The surface covered by this binder is the exposed edge of a β-sheet, together with a patch of phenylalanines and the loops beside it. It belongs to a phage protein from Sporolactobacillus, and the binder is a 69-residue miniprotein.

Target sequence: MKTLTFKGEEFQAEKIIKTDSEVMGLVGSTVIFSFRGITDFSKFTLADGAEFDAEPASEEQQQIAEILLEQAKMKQDIATLKEASAGA

Starting binder: SSKKEITLEIYVERSKDGVVLRSIAKVSDDDDTRYVVYRVTLPASASNEEIMDAIQEAIKEYRRVRRRA

The two are predicted to dock like this:
């Protein structure tokens, strides 16, 4: 297990992958945390001298990331609609 | 002890209109899955430090959700 630290917040994962714009933590094949759209990861550090796992994104992983983003946008929209539909 | 899986996704989207931070916490246990969404919009002129502070606030909200779940 590796520990990612950001401004005193800690996240643990088996693998922690950093790209140019993303940091993600995995347990098995499951992404348990993801930080995307960040271009300066200087405040994201690993504890105990651990190193980031540099796994290149496959075409499949890129497609999964796109699907997850679309799902999040849809769920946000659905939550908004439910509140509007419950009425005033 | 109960089994509970909590995942966090934070996405920062930059545009000409501003910086949008979306935080999505998926909270799963044996009986239920729910999503808690937190969104913050910053000016397009937001500094890197301001963006990092917003990420920290999103993490704090996620931790609140995790504890209350």
């Amino acid at each position: 297990m590796k520990t990612l630290t950001f401004k005193g917040e800690e996240f643990q994962a088996e693998k922690i992958i950093k790209t140019d714009s993303e940091v993600m933590g995995l347990v098995g094949s499951t992404v348990i945390f993801s930080f995307r759209g960040i271009t300066d990861f200087s405040k994201f550090t690993l504890a105990d001298g651990a190193e980031f796992d540099a796994e290149p994104a496959s075409e499949e992983q890129q497609q999964i990331a796109e699907i997850l983003l679309e799902q999040a946008k849809m769920k946000q929209d659905i939550a908004t609609l439910k509140e509007a539909s419950a009425g005033a | 002890s109960s089994k509970k899986e909590i995942t966090l996704e934070i996405y920062v989207e930059r545009s000409k209109d501003g910086v949008v931070l979306r935080s999505i916490a998926k909270v799963s246990d044996d009986d239920d899955t729910r999503y808690v969404v937190y969104r913050v919009t910053l000016p397009a002129s937001a500094s890197n430090e301001e963006i990092m502070d917003a990420i920290q606030e999103a993490i704090k909200e996620y931790r609140r959700v995790r504890r209350r779940a």

All structures and changes in binding described here were computed, and none was measured experimentally.

In the starting model, the binder's first strand paired with the target's sheet: L8, I10 and V12 made backbone hydrogen bonds to target I32, S34 and R36. The binder's helix lay across target F6, F11 and F35, with salt bridges around the rim. Each design added a few binder substitutions to the best design so far and was compared with it.

The combination V37Y, I55M and Y62V was predicted to be harmless, but no help. In the helix, M55 covered target F6, F35 and I38 just as isoleucine had, while the smaller V62 lost touch with target F11. Y37, on the third strand, added target K75 to its contact with Q76. The starting design stayed in place.

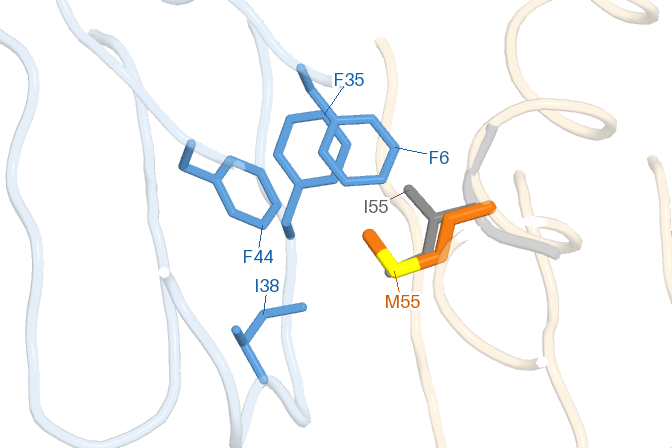
I55M beside target F6, F35, I38 and F44, with the old side chain in gray, the new one in orange and target residues in blue. Each close-up shows one of several predicted models, with close polar atoms joined by dashes; the text counts only contacts that most of the models share.

L8V, R14H and R63H also left predicted binding about the same and were not kept. V8 preserved the strand pairing but leaned on target F33 instead of F11. H14 gave up arginine's hydrogen bond to the backbone of target G37, and H63 lost the salt bridge to target E9. These contacts seemed dispensable in the starting design.

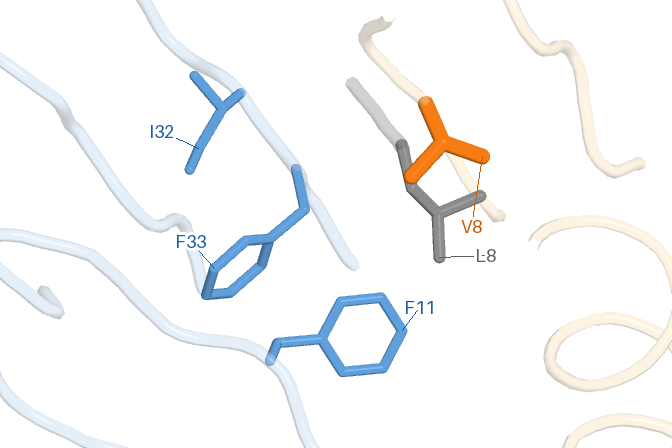
L8V with target F11, I32 and F33.

With Y11D and V12I, the binder was predicted to bind better, and this became the best design so far. Tyrosine had only rested against target R36, whereas aspartate formed a salt bridge with it, as did the binder's nearby E9. I12 kept valine's backbone bond and its contact with target G37, and binder R14 now reached target T39. Pairing acids with an arginine was a plausible source of the gain, although the two substitutions were not separated.

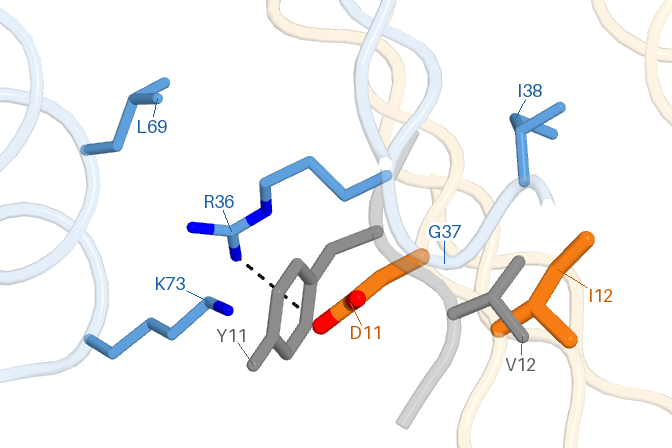
V12I and Y11D near target R36, G37 and I38.

Changing the same positions again, with D11S and I12H, was predicted to impair binding severely. Serine still touched target R36 but had no charge to offer it. H12 bonded to target G37 in place of the backbone pairing with R36, and binder R14 lost its hold on target G37 and T39. This end of the strand had apparently loosened.

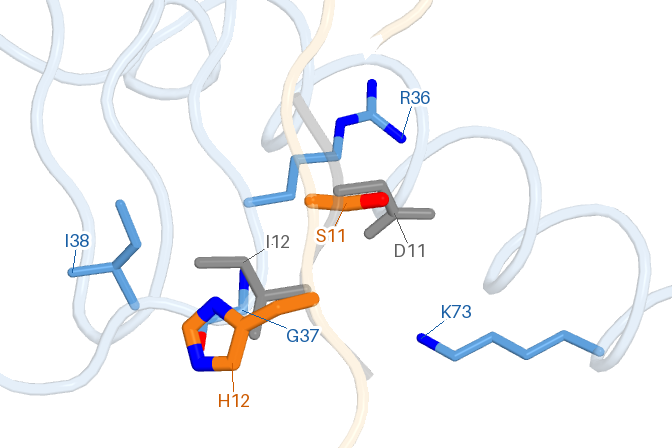
I12H and D11S near target R36, G37 and I38.

E9Q, I55V and I59V made little difference to the prediction and were set aside. The binder's Q9 lost the salt bridge to target R36, though D11 remained to serve that arginine. Both valines stayed on the target's phenylalanine patch, with V59 letting go of F6, suggesting that the helix could tolerate slightly smaller hydrophobic groups.

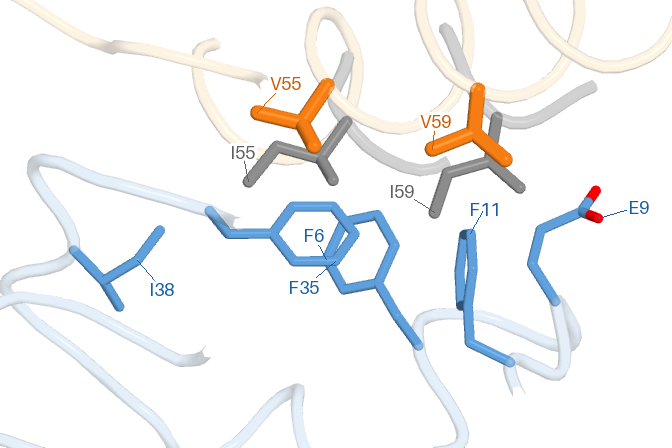
I59V and I55V against target F6, F11 and F35.

The design carrying T7Y and I10G came out far behind in the prediction, with no reliable binding mode. T7 had rested on target I32, and I10 had both paired with the target strand and covered its F35. Glycine removes that cover and makes a strand more flexible, a likely cost, though the bulky tyrosine could have contributed.

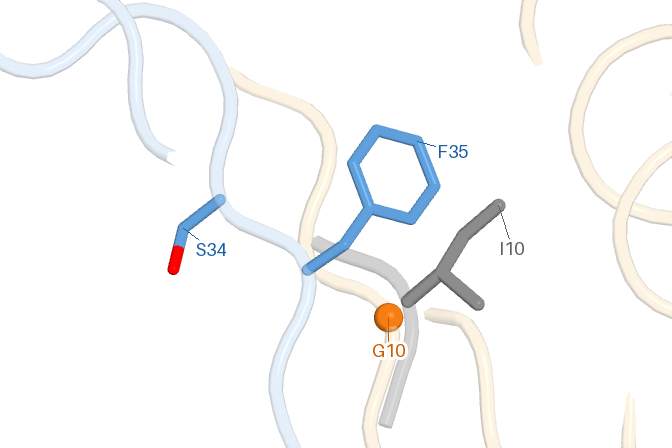
I10G beside target S34 and F35.

E9I with I59F was computed to be roughly neutral and was not carried forward. The binder shifted, and I9 traded the salt bridge with target R36 for contacts with target S34, A65, L68 and L69. F59 touched the same residues as isoleucine, so the extra bulk seemed to fit without adding much.

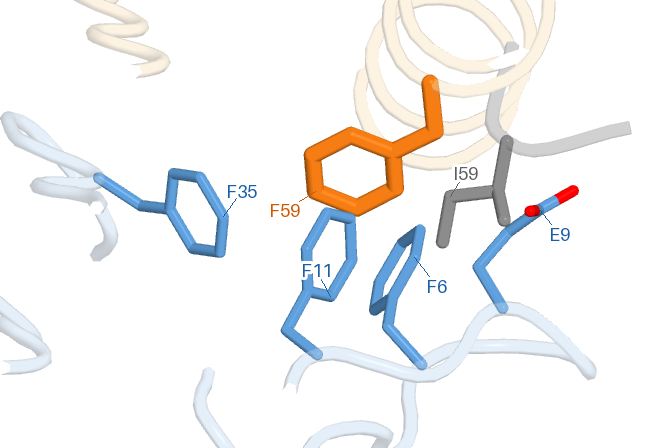
I59F among target F6, E9, F11 and F35.

Predicted binding was also essentially unchanged by I59V and R63Y, which were not retained. Valine again fell short of target F6. Y63 lost the salt bridge to target E9 but kept a hydrogen bond to the backbone of target E10, suggesting that this helix position did not need a positive charge.

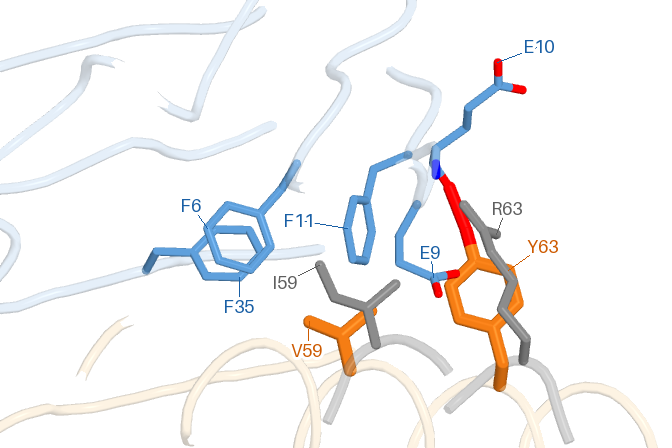
I59V and R63Y near target F6, E9, E10 and F11.

T7S and L8A were predicted to be harmful. The binder moved, and the backbone bond to target I32 passed from position 8 to position 7. Both small residues touched target F11, but alanine offers much less hydrophobic surface than leucine, which may have left the strand less well seated.

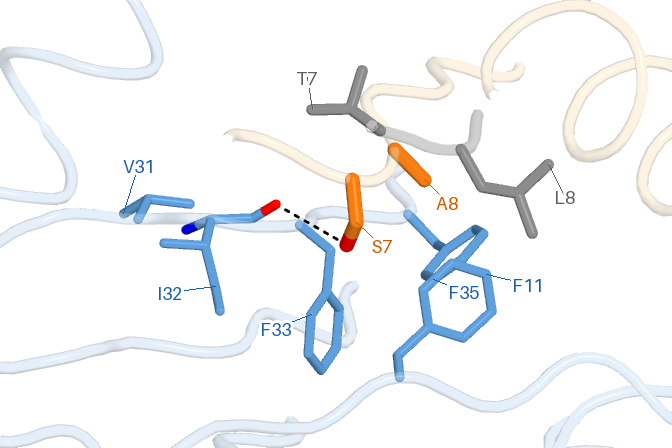
L8A and T7S near target F11, I32 and F35.

Together, Y35R, M52H and I55M were computed to be favorable, giving a new best design so far. In the helix, H52 kept methionine's contacts with target F6 and D40, reached K43 and added a hydrogen bond to the D40 backbone. A ring that can both pack and hydrogen bond suits such a border between oily and polar surface. M55 regained target I38, a contact lost earlier, while binder position 35 had no lasting contact before or after. The histidine was an appealing explanation, but was never tried alone.

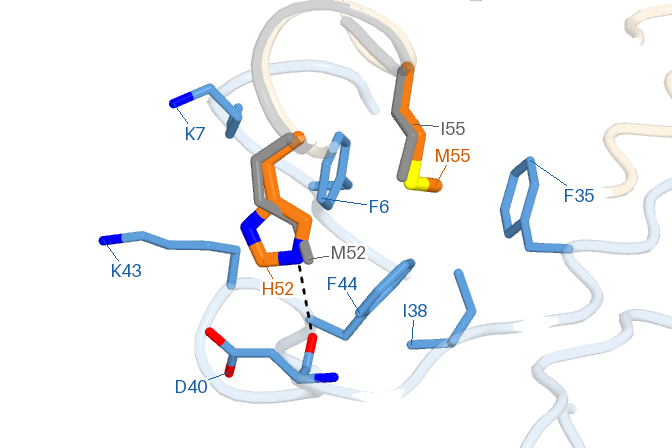
M52H and I55M near target F6, F35, I38, D40 and K43.

R14F and D53I were predicted to make binding much worse, and the model could not place the binder with confidence. R14 had hydrogen bonded to target G37 and T39, and D53 had formed a salt bridge with target K7. Neither hydrophobic replacement could supply those polar interactions.

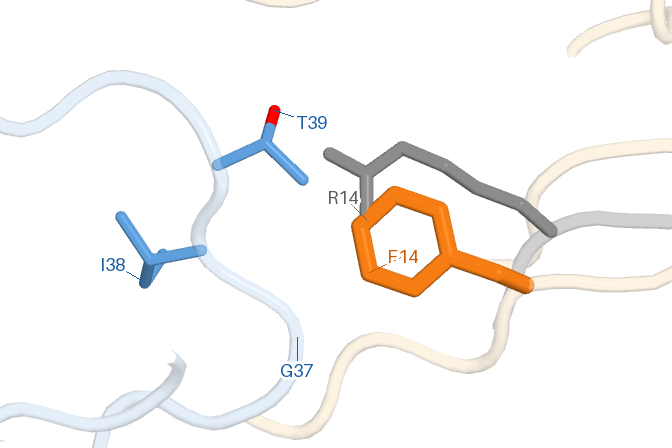
R14F laid onto the earlier design's pose, beside target G37, I38 and T39.

The pair I10F and Q56K came out behind in the prediction. F10 kept the strand pairing and the contact with target F35, and K56 engaged target K7 as glutamine had. Binder Y62 lost target F11, but the contacts otherwise explained little. A crowded ring or two neighboring positive charges could have been responsible.

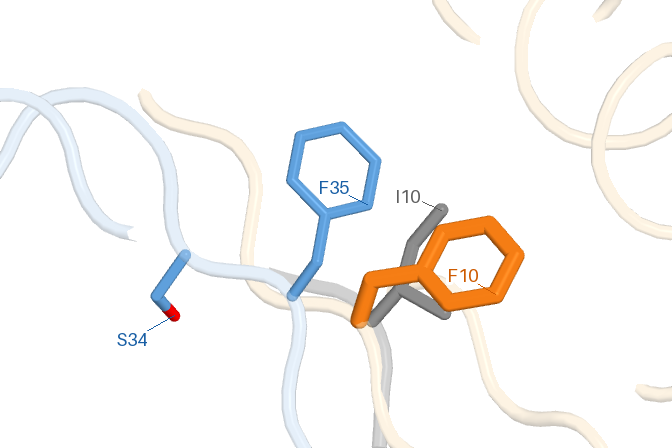
I10F beside target S34 and F35.

For D11P, I59N and K60N, the computed effect was strongly unfavorable, and no dependable complex emerged. Proline removed the salt bridge to target R36 and is poorly suited to a strand. N59 put a polar group where isoleucine had covered target F6 and F11. K60 had only grazed target E9, making it the least likely culprit.

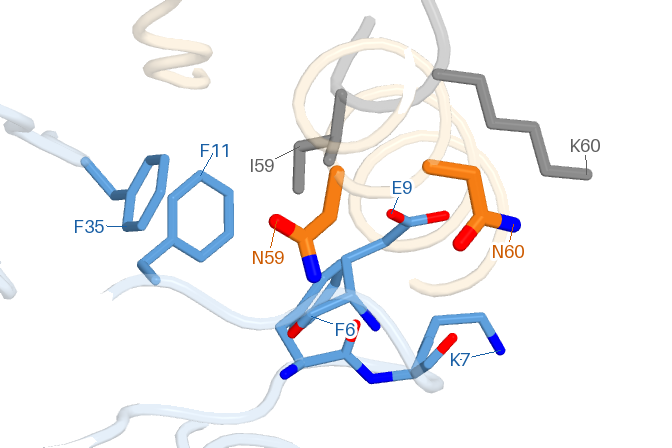
I59N and K60N laid onto the earlier design's pose, near target F6, E9 and F11.

L8S with R14Q was predicted to bind far worse, leaving the binder's position uncertain. Serine could hardly replace leucine against target F11 and F35, and glutamine is shorter than the arginine that had reached target G37 and T39. Both ends of the paired strand may have suffered at once.

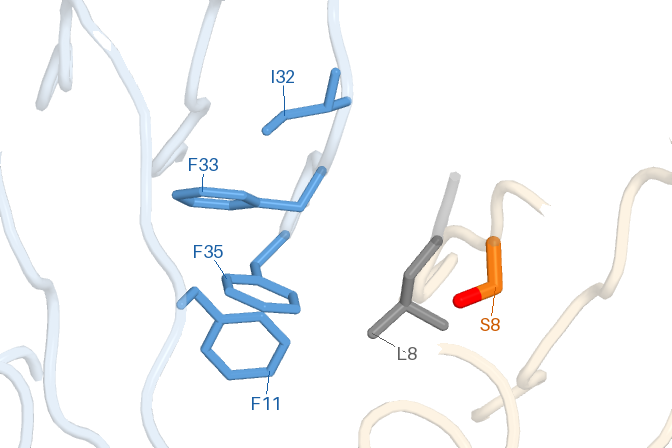
L8S laid onto the earlier design's pose, near target F11, F33 and F35.

A large predicted loss also followed I10M and Y62D, again without a trustworthy arrangement. Methionine is hydrophobic but lacks the branching that favors isoleucine in a strand. Aspartate introduced a charge where tyrosine had touched target F11. Since valine had been tolerated at binder position 62, losing the ring alone seemed an insufficient explanation.

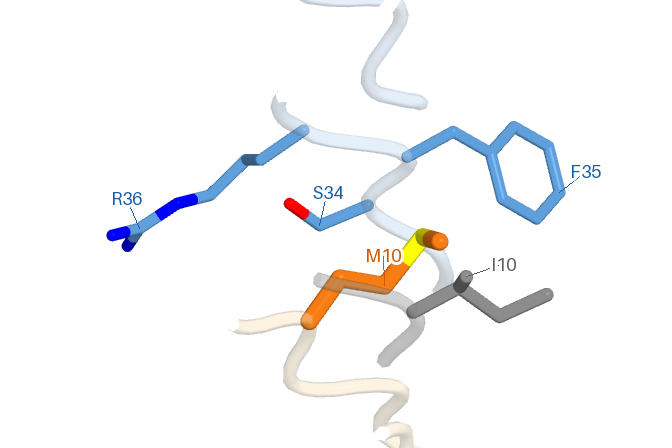
I10M laid onto the earlier design's pose, beside target S34, F35 and R36.

L8F and I10R were predicted to be very harmful, and the binder found no convincing fit. Both original side chains had lain against target F35. A larger ring and a long, charged arginine were probably difficult to accommodate in that hydrophobic space.

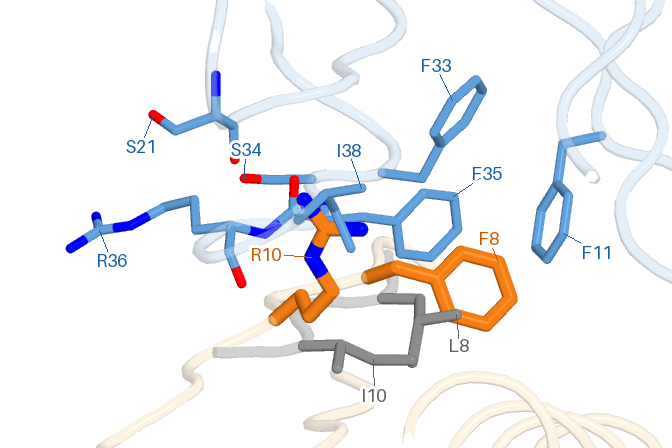
L8F and I10R laid onto the earlier design's pose, near target F11, F33 and F35.

Combining R14Y with R63Y put the design far behind in the prediction, with no clear docking position. Because R63Y had been tolerated earlier, suspicion fell on the loss of R14's bonds to target G37 and T39. Histidine had been acceptable at position 14 in the starting design, so any reliance on arginine may have developed as the interface changed.

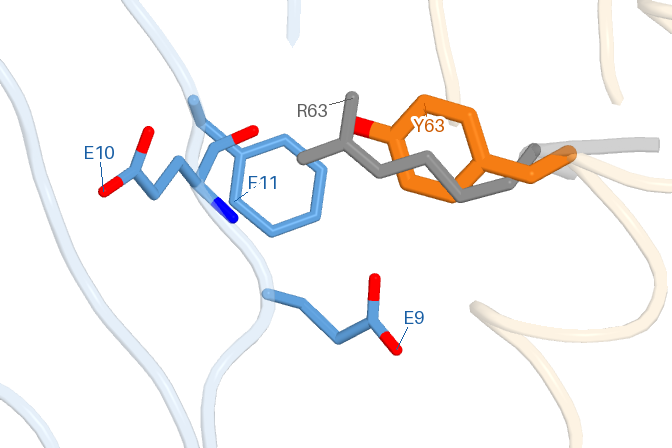
R63Y laid onto the earlier design's pose, near target E9, E10 and F11.

The substitutions E5P, L8V and I12T were computed to be unfavorable. V8 and T12 preserved the backbone pairing, but valine no longer reached target F11 or F35, and binder R14 lost its bond to target G37. Position 5 had scarcely touched the target, though proline could have disturbed the strand. L8V had been harmless in another combination, so it could not take the blame alone.

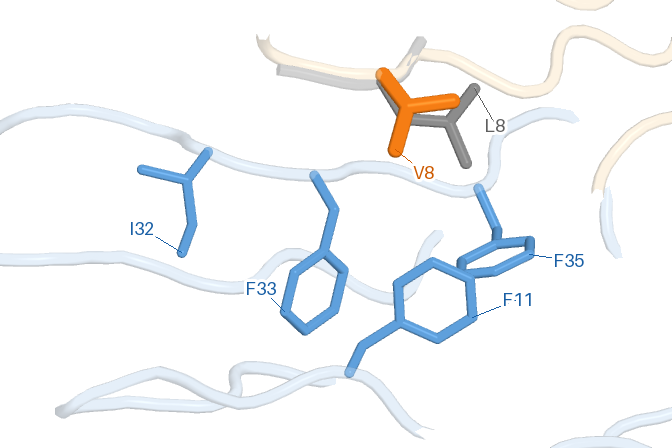
L8V near target F11, I32, F33 and F35.

E61F and R63W were predicted to improve binding and were kept. W63 gave up arginine's salt bridge and its bond to target E10, but hydrogen bonded to target E9 and lay against F11, which binder Y62 now left. Tryptophan's broad ring and NH donor suit a site with a phenylalanine beside an acid. Position 61 made no persistent target contact either way, although an indirect contribution remained possible.

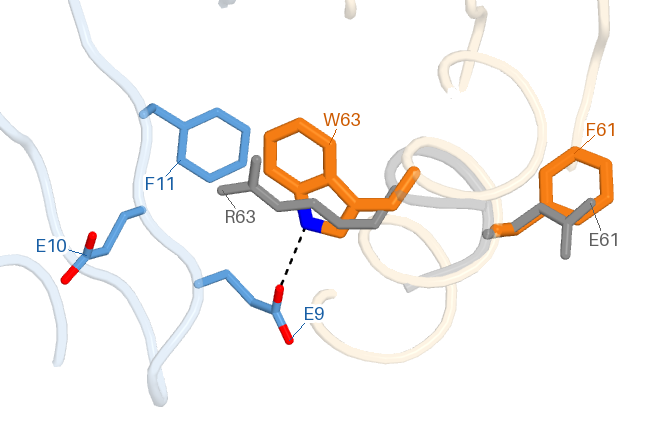
R63W and E61F near target E9, E10 and F11.

That design was the best overall, and was predicted to bind far better than the start, with a confidently modelled interface. It carried Y11D, V12I, Y35R, M52H, I55M, E61F and R63W.

Final binder: SSKKEITLEIDIERSKDGVVLRSIAKVSDDDDTRRVVYRVTLPASASNEEIHDAMQEAIKFYWRVRRRA

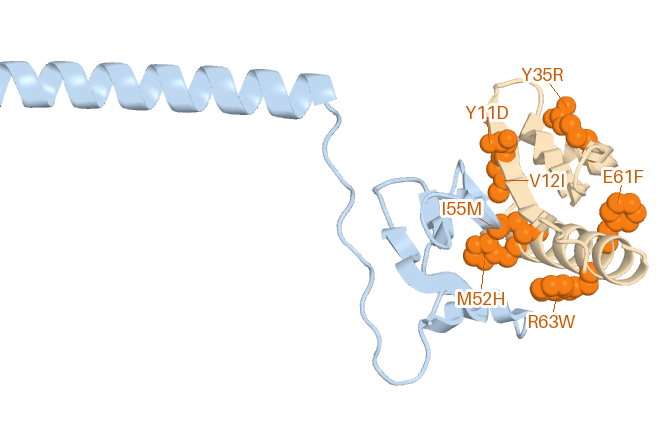
The final complex, with the target in pale blue, the binder in pale orange and side chains that differ from the start as orange spheres.

For this target, the predictions favor a binder strand that pairs with target I32, S34 and R36 through medium-sized hydrophobic residues, preferably L8, I10 and I12. They also favor an acid at position 11 facing target R36, and arginine at 14 reaching the target's G37–T39 loop. On the helix, positions 55 and 59 should stay hydrophobic over the phenylalanine patch, with some freedom in size. At its borders, the preferred design used H52 and W63 to combine packing with hydrogen bonding, and retained D53 and Q56 against target K7.

Since substitutions always came in groups, the cautions are inferences too. The predictions argue against glycine or proline in the pairing strand, very small residues at position 8, replacing I10, putting phenylalanine or tyrosine at 14, and adding polar or charged groups against the target's phenylalanines.